Engineer: The target is the bacterial nucleoid-associated protein Desti_5033: MFGMKDLIQQAQGLQAKLKDIQDDLAQKTVTGSAGGDMVIVEVSGSQEIISIKIEKELIDPNEMEFLQDLIVAATNDALKKSRDLLAEEMAKATGGLKIPGLF

The starting design is a 75-residue minibinder: SPPRSPQEEIVAEMAARAAENPEYRAELIEFLAAVLRVIQSLLDFLPPSGPKADRARRKLEEQRDFYNRQIRSLN

The two are predicted to dock like this:
Amino acid sequence: MFGMKDLIQQAQGLQAKLKDIQDDLAQKTVTGSAGGDMVIVEVSGSQEIISIKIEKELIDPNEMEFLQDLIVAATNDALKKSRDLLAEEMAKATGGLKIPGLF
Amino acid sequence: SPPRSPQEEIVAEMAARAAENPEYRAELIEFLAAVLRVIQSLLDFLPPSGPKADRARRKLEEQRDFYNRQIRSLN
């Protein structure tokens, strides 16, 4: 049986851990790609786009829609990986903590 | 009204004990406030959009409303 003080301390510890994870994720990056790495997008763990790198061979005025589609695909790939990283870290931080009415 | 979840039953039992014991009531309010801070931290983590994020946001907001109601009822 958990005491109330122990439950309060666990909740405060989780809050501190989530804040640390948030700070750490803002400093991490993930990459997404499309077209066999012809477009590579780098995104932070806080889901900010950091850079887009495009192979020069894709620069063709007659192929603008294709290039735009690859950029969108690579960006969405990077953002998905960033969301997966966040979800994974949150699951680790909250797993094993039993707070009434939460989850 | 729907049946209480096991978690809601535990909080309801704590609230009943708080009615009889002012010291326990103060500790319970502190606990509920700590849980609210965790819920807000989780909400701050969620991506701005997406079907999984939207579902998680709604569930967390419902939990936040539940804990706010419990704190108000203890006053």

How does it sit?

Analyst: All structures and binding outcomes here are computed predictions, not measurements. The binder's second helix lies along the target's helical stretch from M4 to Q22, also reaching L86 and M90. Its first and third helices meet the target's tail loop, I99 to F103.

Engineer: Binder F31 rests against target M4, L7, I8 and P100, while Q63 hydrogen-bonds to the G101 backbone and touches L102. Would F31L/Q63M be a step backward?

Analyst: No, the prediction is more like standing still, so the starting design remains the baseline. The variant has no reliable pose to interpret.

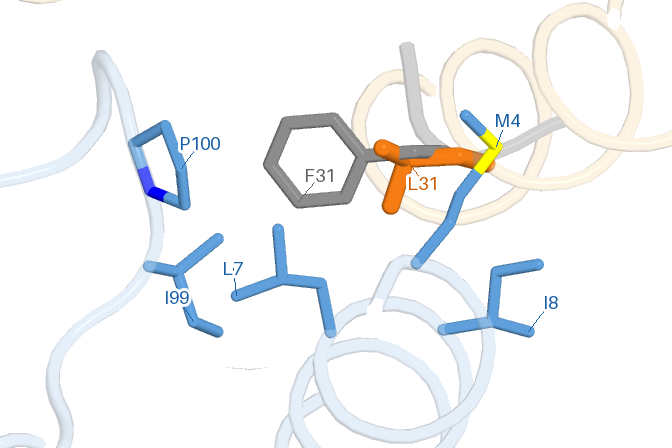
F31L is shown near target M4, L7, I8 and P100, with the old side chain gray, the new one orange and target residues blue. The close-ups each come from a single predicted structure, whose polar contacts are dashed; the text follows the consensus of the predictions, so the two can differ.

Engineer: Binder L28 touches target M4, and E30 touches I8. In the model, does L28K/E30Q tighten or loosen the complex?

Analyst: It loosens the modelled complex. A charged lysine may suit the greasy M4 poorly, but the pose is uncertain.

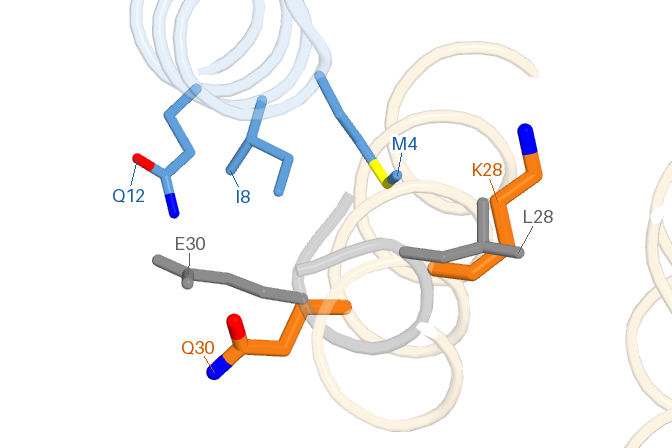
L28K/E30Q is shown beside target M4, I8 and Q12.

Engineer: L28K/P47E pairs that lysine with a change to the binder's loop proline, which lies against target R83. Is it a stronger binder?

Analyst: No, it's predicted to be weaker. Lysine is common to both setbacks, but without a dependable pose or a single mutation, either change could be responsible.

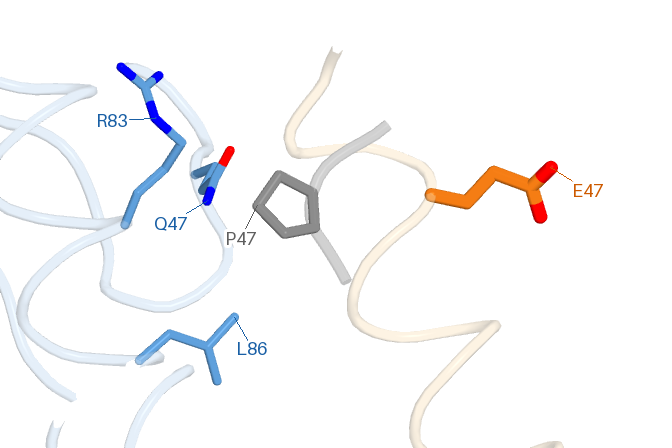
P47E is laid onto the earlier design's pose, near target Q47, R83 and L86.

Engineer: Binder Y24 contacts target M4, E27 grazes M4 and I8, and R37 meets Q15. With Y24V/E27F/R37H, is binding tightened or loosened?

Analyst: Loosened, by the look of the prediction. The variant's placement is too uncertain to say why.

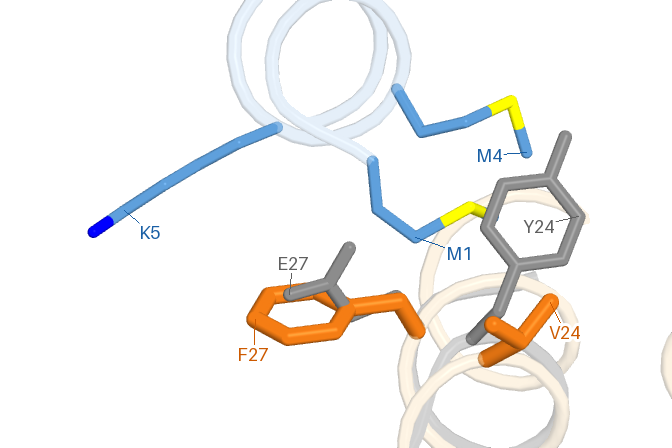
E27F and Y24V appear with target M1, M4 and K5.

Engineer: Binder Y67 hydrogen-bonds to target P100's backbone and leans on G101. Would E27R/Y67I, which also changes the marginal E27, be a step backward?

Analyst: Yes, predicted binding worsens. No trustworthy pose emerges, though isoleucine's side chain cannot make that hydrogen bond, which may matter.

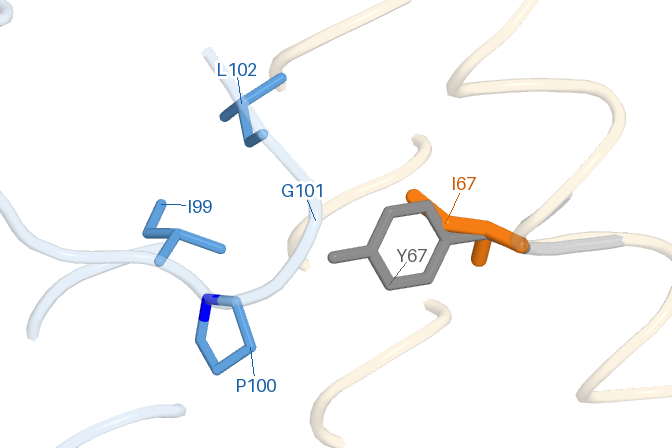
Y67I is overlaid on the earlier design's pose, beside target I99 to L102.

Engineer: Binder I10 sits against target P100, and Y24 against M4. Does I10T/Y24F tighten or loosen the complex?

Analyst: Neither; modelled binding is about unchanged. T10 has no stable contact, while F24 still meets M4, suggesting the tyrosine hydroxyl is dispensable here.

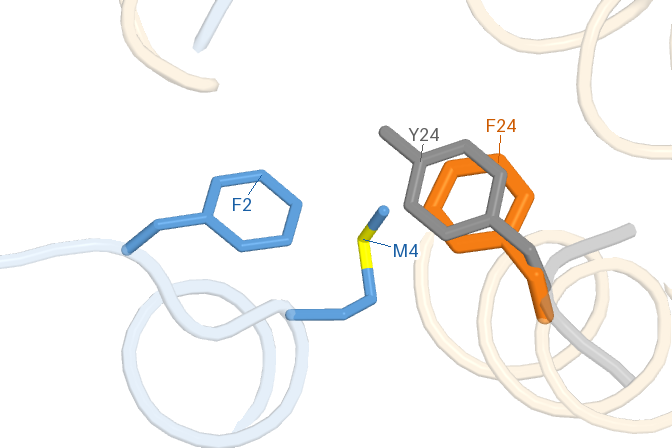
Y24F is shown with target F2 and M4.

Engineer: Binder E27 only brushes target M4 and I8, as A34 does A11. Is E27D/A34V a stronger binder?

Analyst: Yes, stronger in the prediction, and it becomes the baseline. D27 contacts target M4 and forms a salt bridge with K5, while V34 fits against A11 and Q12. Charge pairing, fuller packing or both could explain the gain.

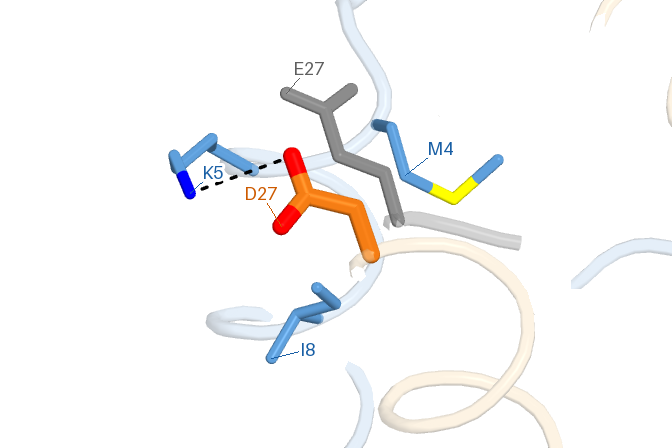
E27D appears beside target M4, K5 and I8.

Engineer: Binder Q7 now touches target G101 and hydrogen-bonds to the F103 backbone. Binder F45 covers L18, Q22, L86 and M90. With Q7S/F45L, is binding tightened or loosened?

Analyst: Tightened, going by the model, so both mutations carry forward. S7 touches G101, L45 keeps L18, Q22 and L86, and binder V38's backbone gains a hydrogen bond to target Q15. Smaller side chains may let the helices settle more comfortably.

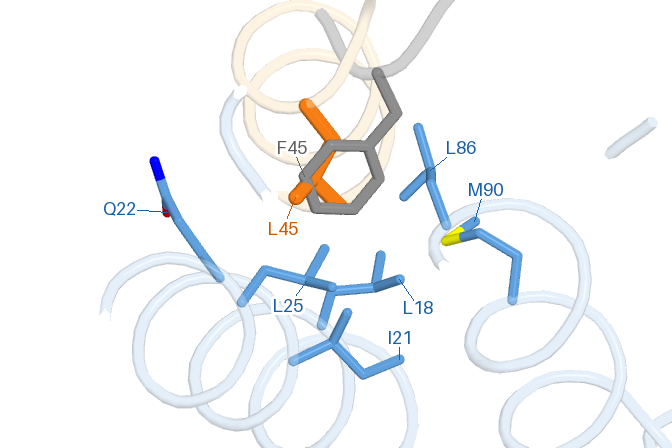
F45L is shown among target L18, Q22, L86 and M90.

Engineer: Binder S41 hydrogen-bonds to target Q15 and touches L18, while Y67 now rests on G101 and bonds to its backbone. Would S41T/Y67N be a step backward?

Analyst: No, a predicted step forward, and the new baseline. T41 and N67 preserve those hydrogen bonds. Binder S7 gains bonds to the target's G101 and L102 backbone, and V11 reaches P100, so the benefit may come indirectly from a better-seated tail.

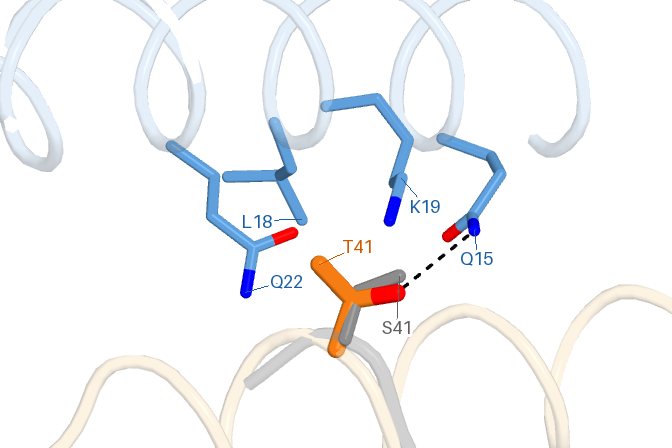
S41T appears with target Q15, L18, K19 and Q22.

Engineer: Binder D27 touches target M4 and pairs with K5, and L45 meets L18, Q22 and L86. Does D27Y/L45F tighten or loosen the complex?

Analyst: It loosens the computed complex. Y27 spreads over target M1, M4, K5 and I8 without the salt bridge, and F45 trades L18 for M90. The extra bulk seems not to repay what is lost.

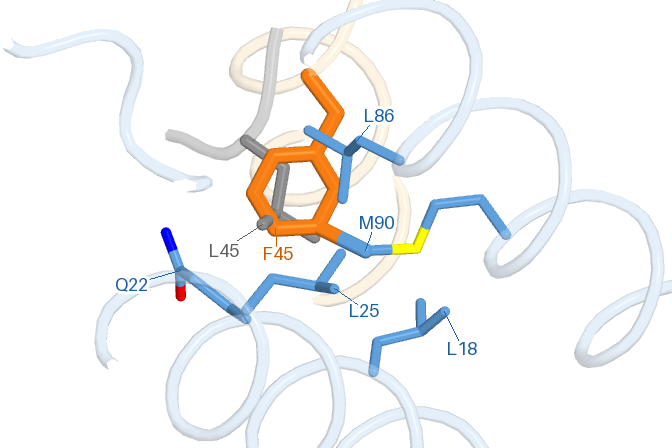
L45F is shown near target L18, Q22, L86 and M90.

Engineer: Binder S7 hydrogen-bonds to the target backbone at G101, L102 and F103. Is S7T/L45H, which also replaces the leucine against target L18, a stronger binder?

Analyst: No, it's expected to bind about as well, and the baseline stays. T7 retains the G101 bond and touches F103. H45 hydrogen-bonds to target Q22 and contacts L86 and M90, perhaps offsetting the lost tail bonds.

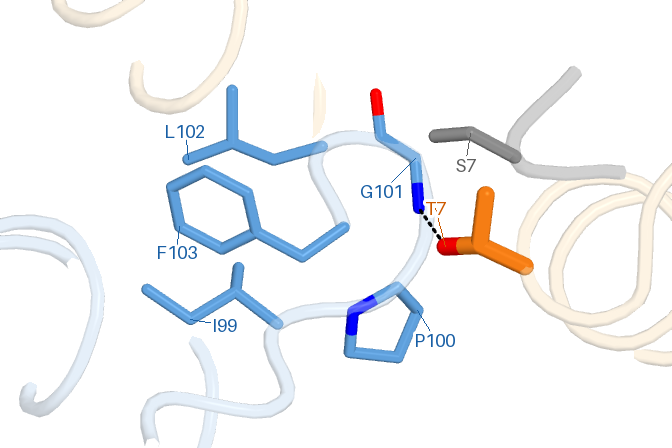
S7T appears alongside target I99 to F103.

Engineer: Binder F31 bridges target M4, L7 and I8 to I99 and P100, while V35 skims the tail. With F31M/V35L, is binding tightened or loosened?

Analyst: Greatly loosened, the model suggests. M31 keeps only M4, L7 and I8, and L35 finds no lasting contact. The pose shifts, and binder S7 loses its bonds to the tail, a plausible source of the damage.

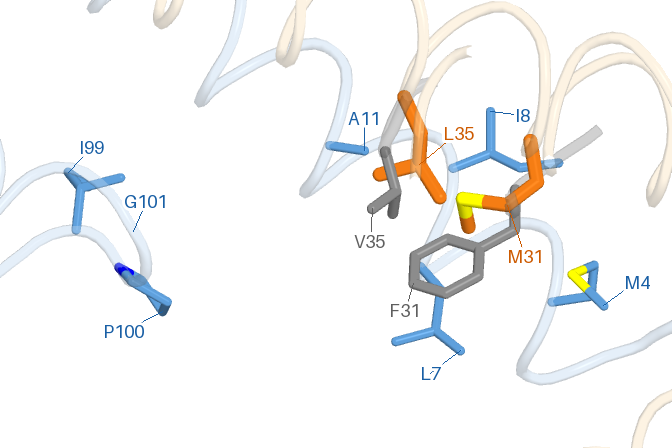
F31M/V35L is shown with target M4, L7, I8, I99 and P100.

Engineer: Binder Q63 touches target G101 and bonds to its backbone. Would F31L/Q63R, again removing the bridging ring, be a step backward?

Analyst: No, predicted binding holds level, and the baseline is kept. L31 loses target I99 and P100, while R63 bonds to the L102 backbone. Methionine lost the same contacts, so that loss alone probably doesn't explain the previous result.

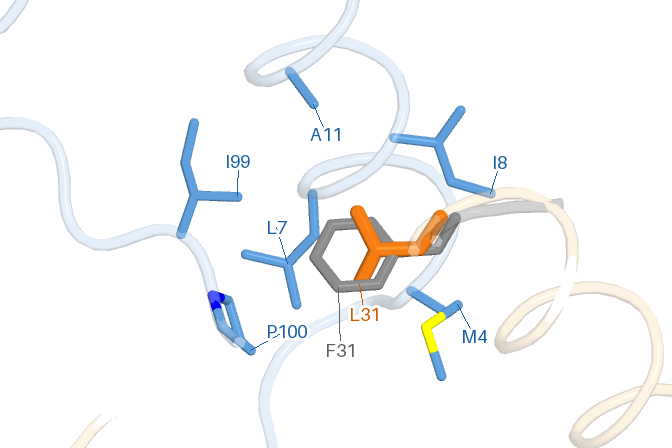
F31L appears among target M4, L7, I8, A11, I99 and P100.

Engineer: Binder S7 bonds to the target's tail, E30 touches I8, and I39 grazes G101 and L102. Does S7L/E30Y/I39Y tighten or loosen the complex?

Analyst: It loosens the modelled complex sharply, although Y30 bonds to target Q12 and Y39 contacts L102. L7 merely touches G101, and binder V11, M14 and F31 all leave target P100. Losing the serine hydroxyl may unseat the tail.

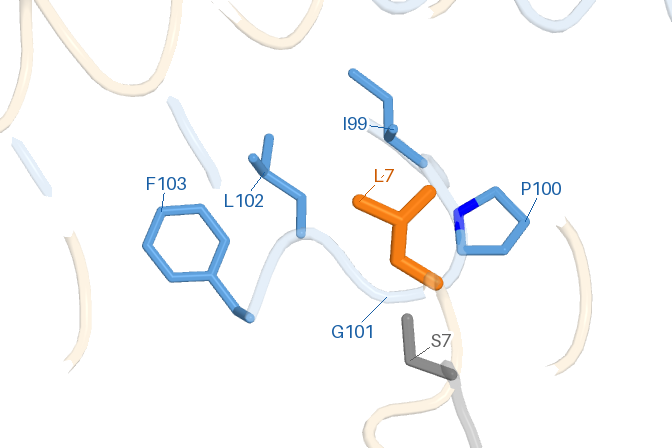
S7L is shown beside target I99 to F103.

Engineer: Binder Y24 still meets target M4, and P47 meets R83. Is Y24F/P47E a stronger binder?

Analyst: No, it's predicted to be far weaker. F24 keeps M4, but E47 makes no steady contact, despite R83's opposite charge. Y24F was tolerated in an earlier background, so suspicion falls on losing proline, whose rigid ring may shape the loop.

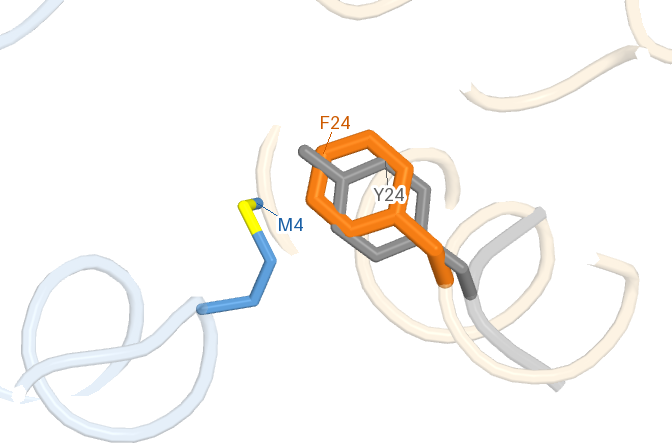
Y24F appears next to target M4.

Engineer: Binder D27 pairs with target K5, F31 spans the target's helix and tail, and V35 skims that tail. With D27T/F31L/V35A, is binding tightened or loosened?

Analyst: Seemingly neither in the prediction, so the baseline stands. T27 keeps only target M4, L31 leaves the tail, and A35 meets G101 and L102. The salt bridge appears dispensable in this combination, possibly because alanine compensates.

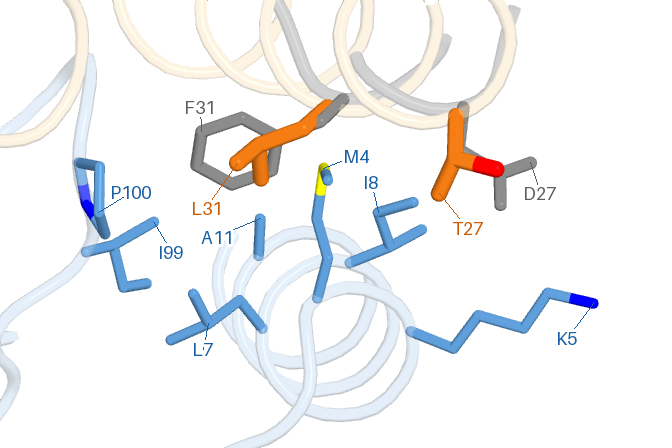
F31L and D27T are shown with target M4, K5, L7, I8 and P100.

Engineer: Binder S7 bonds to the target's tail, D27 to K5 and T41 to Q15. Would S7Y/D27E/T41S be a step backward?

Analyst: Yes, computed binding worsens. S41 keeps threonine's contacts, but E27 lacks the salt bridge, and Y7 lies on target G101 and L102 without hydrogen bonds. Binder V11, M14 and F31 again leave P100, suggesting that bulk at position 7 displaces the tail.

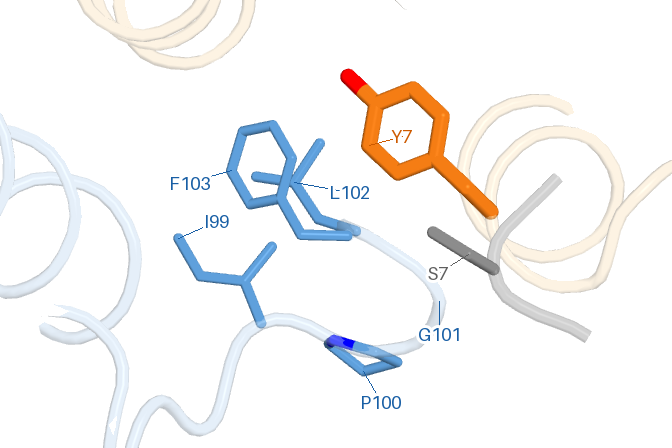
S7Y appears beside target I99 to F103.

Engineer: Binder F31 contacts target M4, L7, I8, I99 and P100, L42 touches L18, and K59 has no regular partner. Does F31Y/L42M/K59R tighten or loosen the complex?

Analyst: It tightens the modelled complex and becomes the baseline. Y31 keeps those contacts, adds target A11 and hydrogen-bonds to the P100 backbone. M42 spans target L18, M90 and L102, while R59 just brushes L102. The new hydroxyl and methionine's flexible reach are plausible contributors, though neither is isolated.

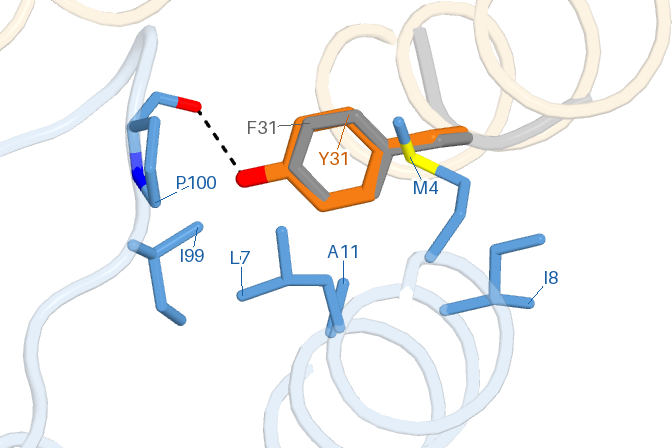
F31Y is shown among target M4, L7, I8, A11, I99 and P100.

Engineer: Which design is best overall?

Analyst: The one carrying Q7S/E27D/F31Y/A34V/S41T/L42M/F45L/K59R/Y67N, with a confidently modelled interface and far better predicted binding than the start: SPPRSPSEEIVAEMAARAAENPEYRADLIEYLAVVLRVIQTMLDLLPPSGPKADRARRRLEEQRDFNNRQIRSLN

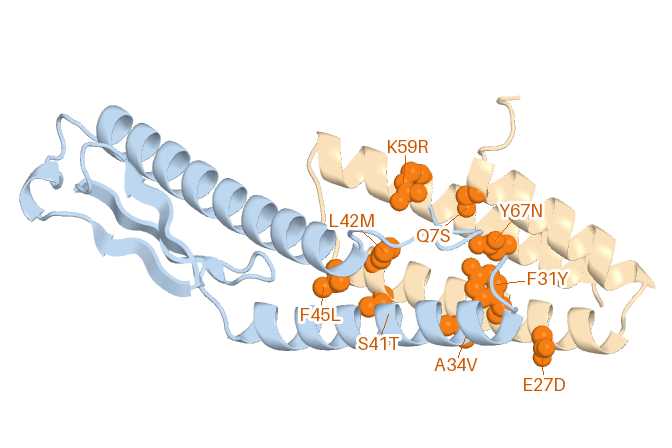
The whole final complex shows the target in pale blue and the binder in pale orange, with side chains that differ from the start as orange spheres.

Engineer: What does this target want from a binder?

Analyst: The predictions favor nonpolar packing along its helices and hydrogen bonds to its tail backbone, though mutations came in groups, so individual preferences are inferred. For the tail, they favor a small hydroxyl side chain at binder position 7, asparagine at 67, and hydrophobic residues at 10, 11 and 14 around target P100. Tyrosine at 31 links tail and helix, although leucine can stand in for the original phenylalanine.

Along the helices, they favor binder Y24 and L28 against target M4, a short side chain at 27, such as aspartate facing K5, and valines at 34 and 38. Further along come a hydroxyl at 41 for target Q15, methionine at 42, leucine or histidine at 45, and proline at 47. They argue against bulky residues at 7 or 27, lysine at 28, glutamate at 47 and the F31M/V35L pair. Added contacts elsewhere are not expected to make up for a lost hold on the tail.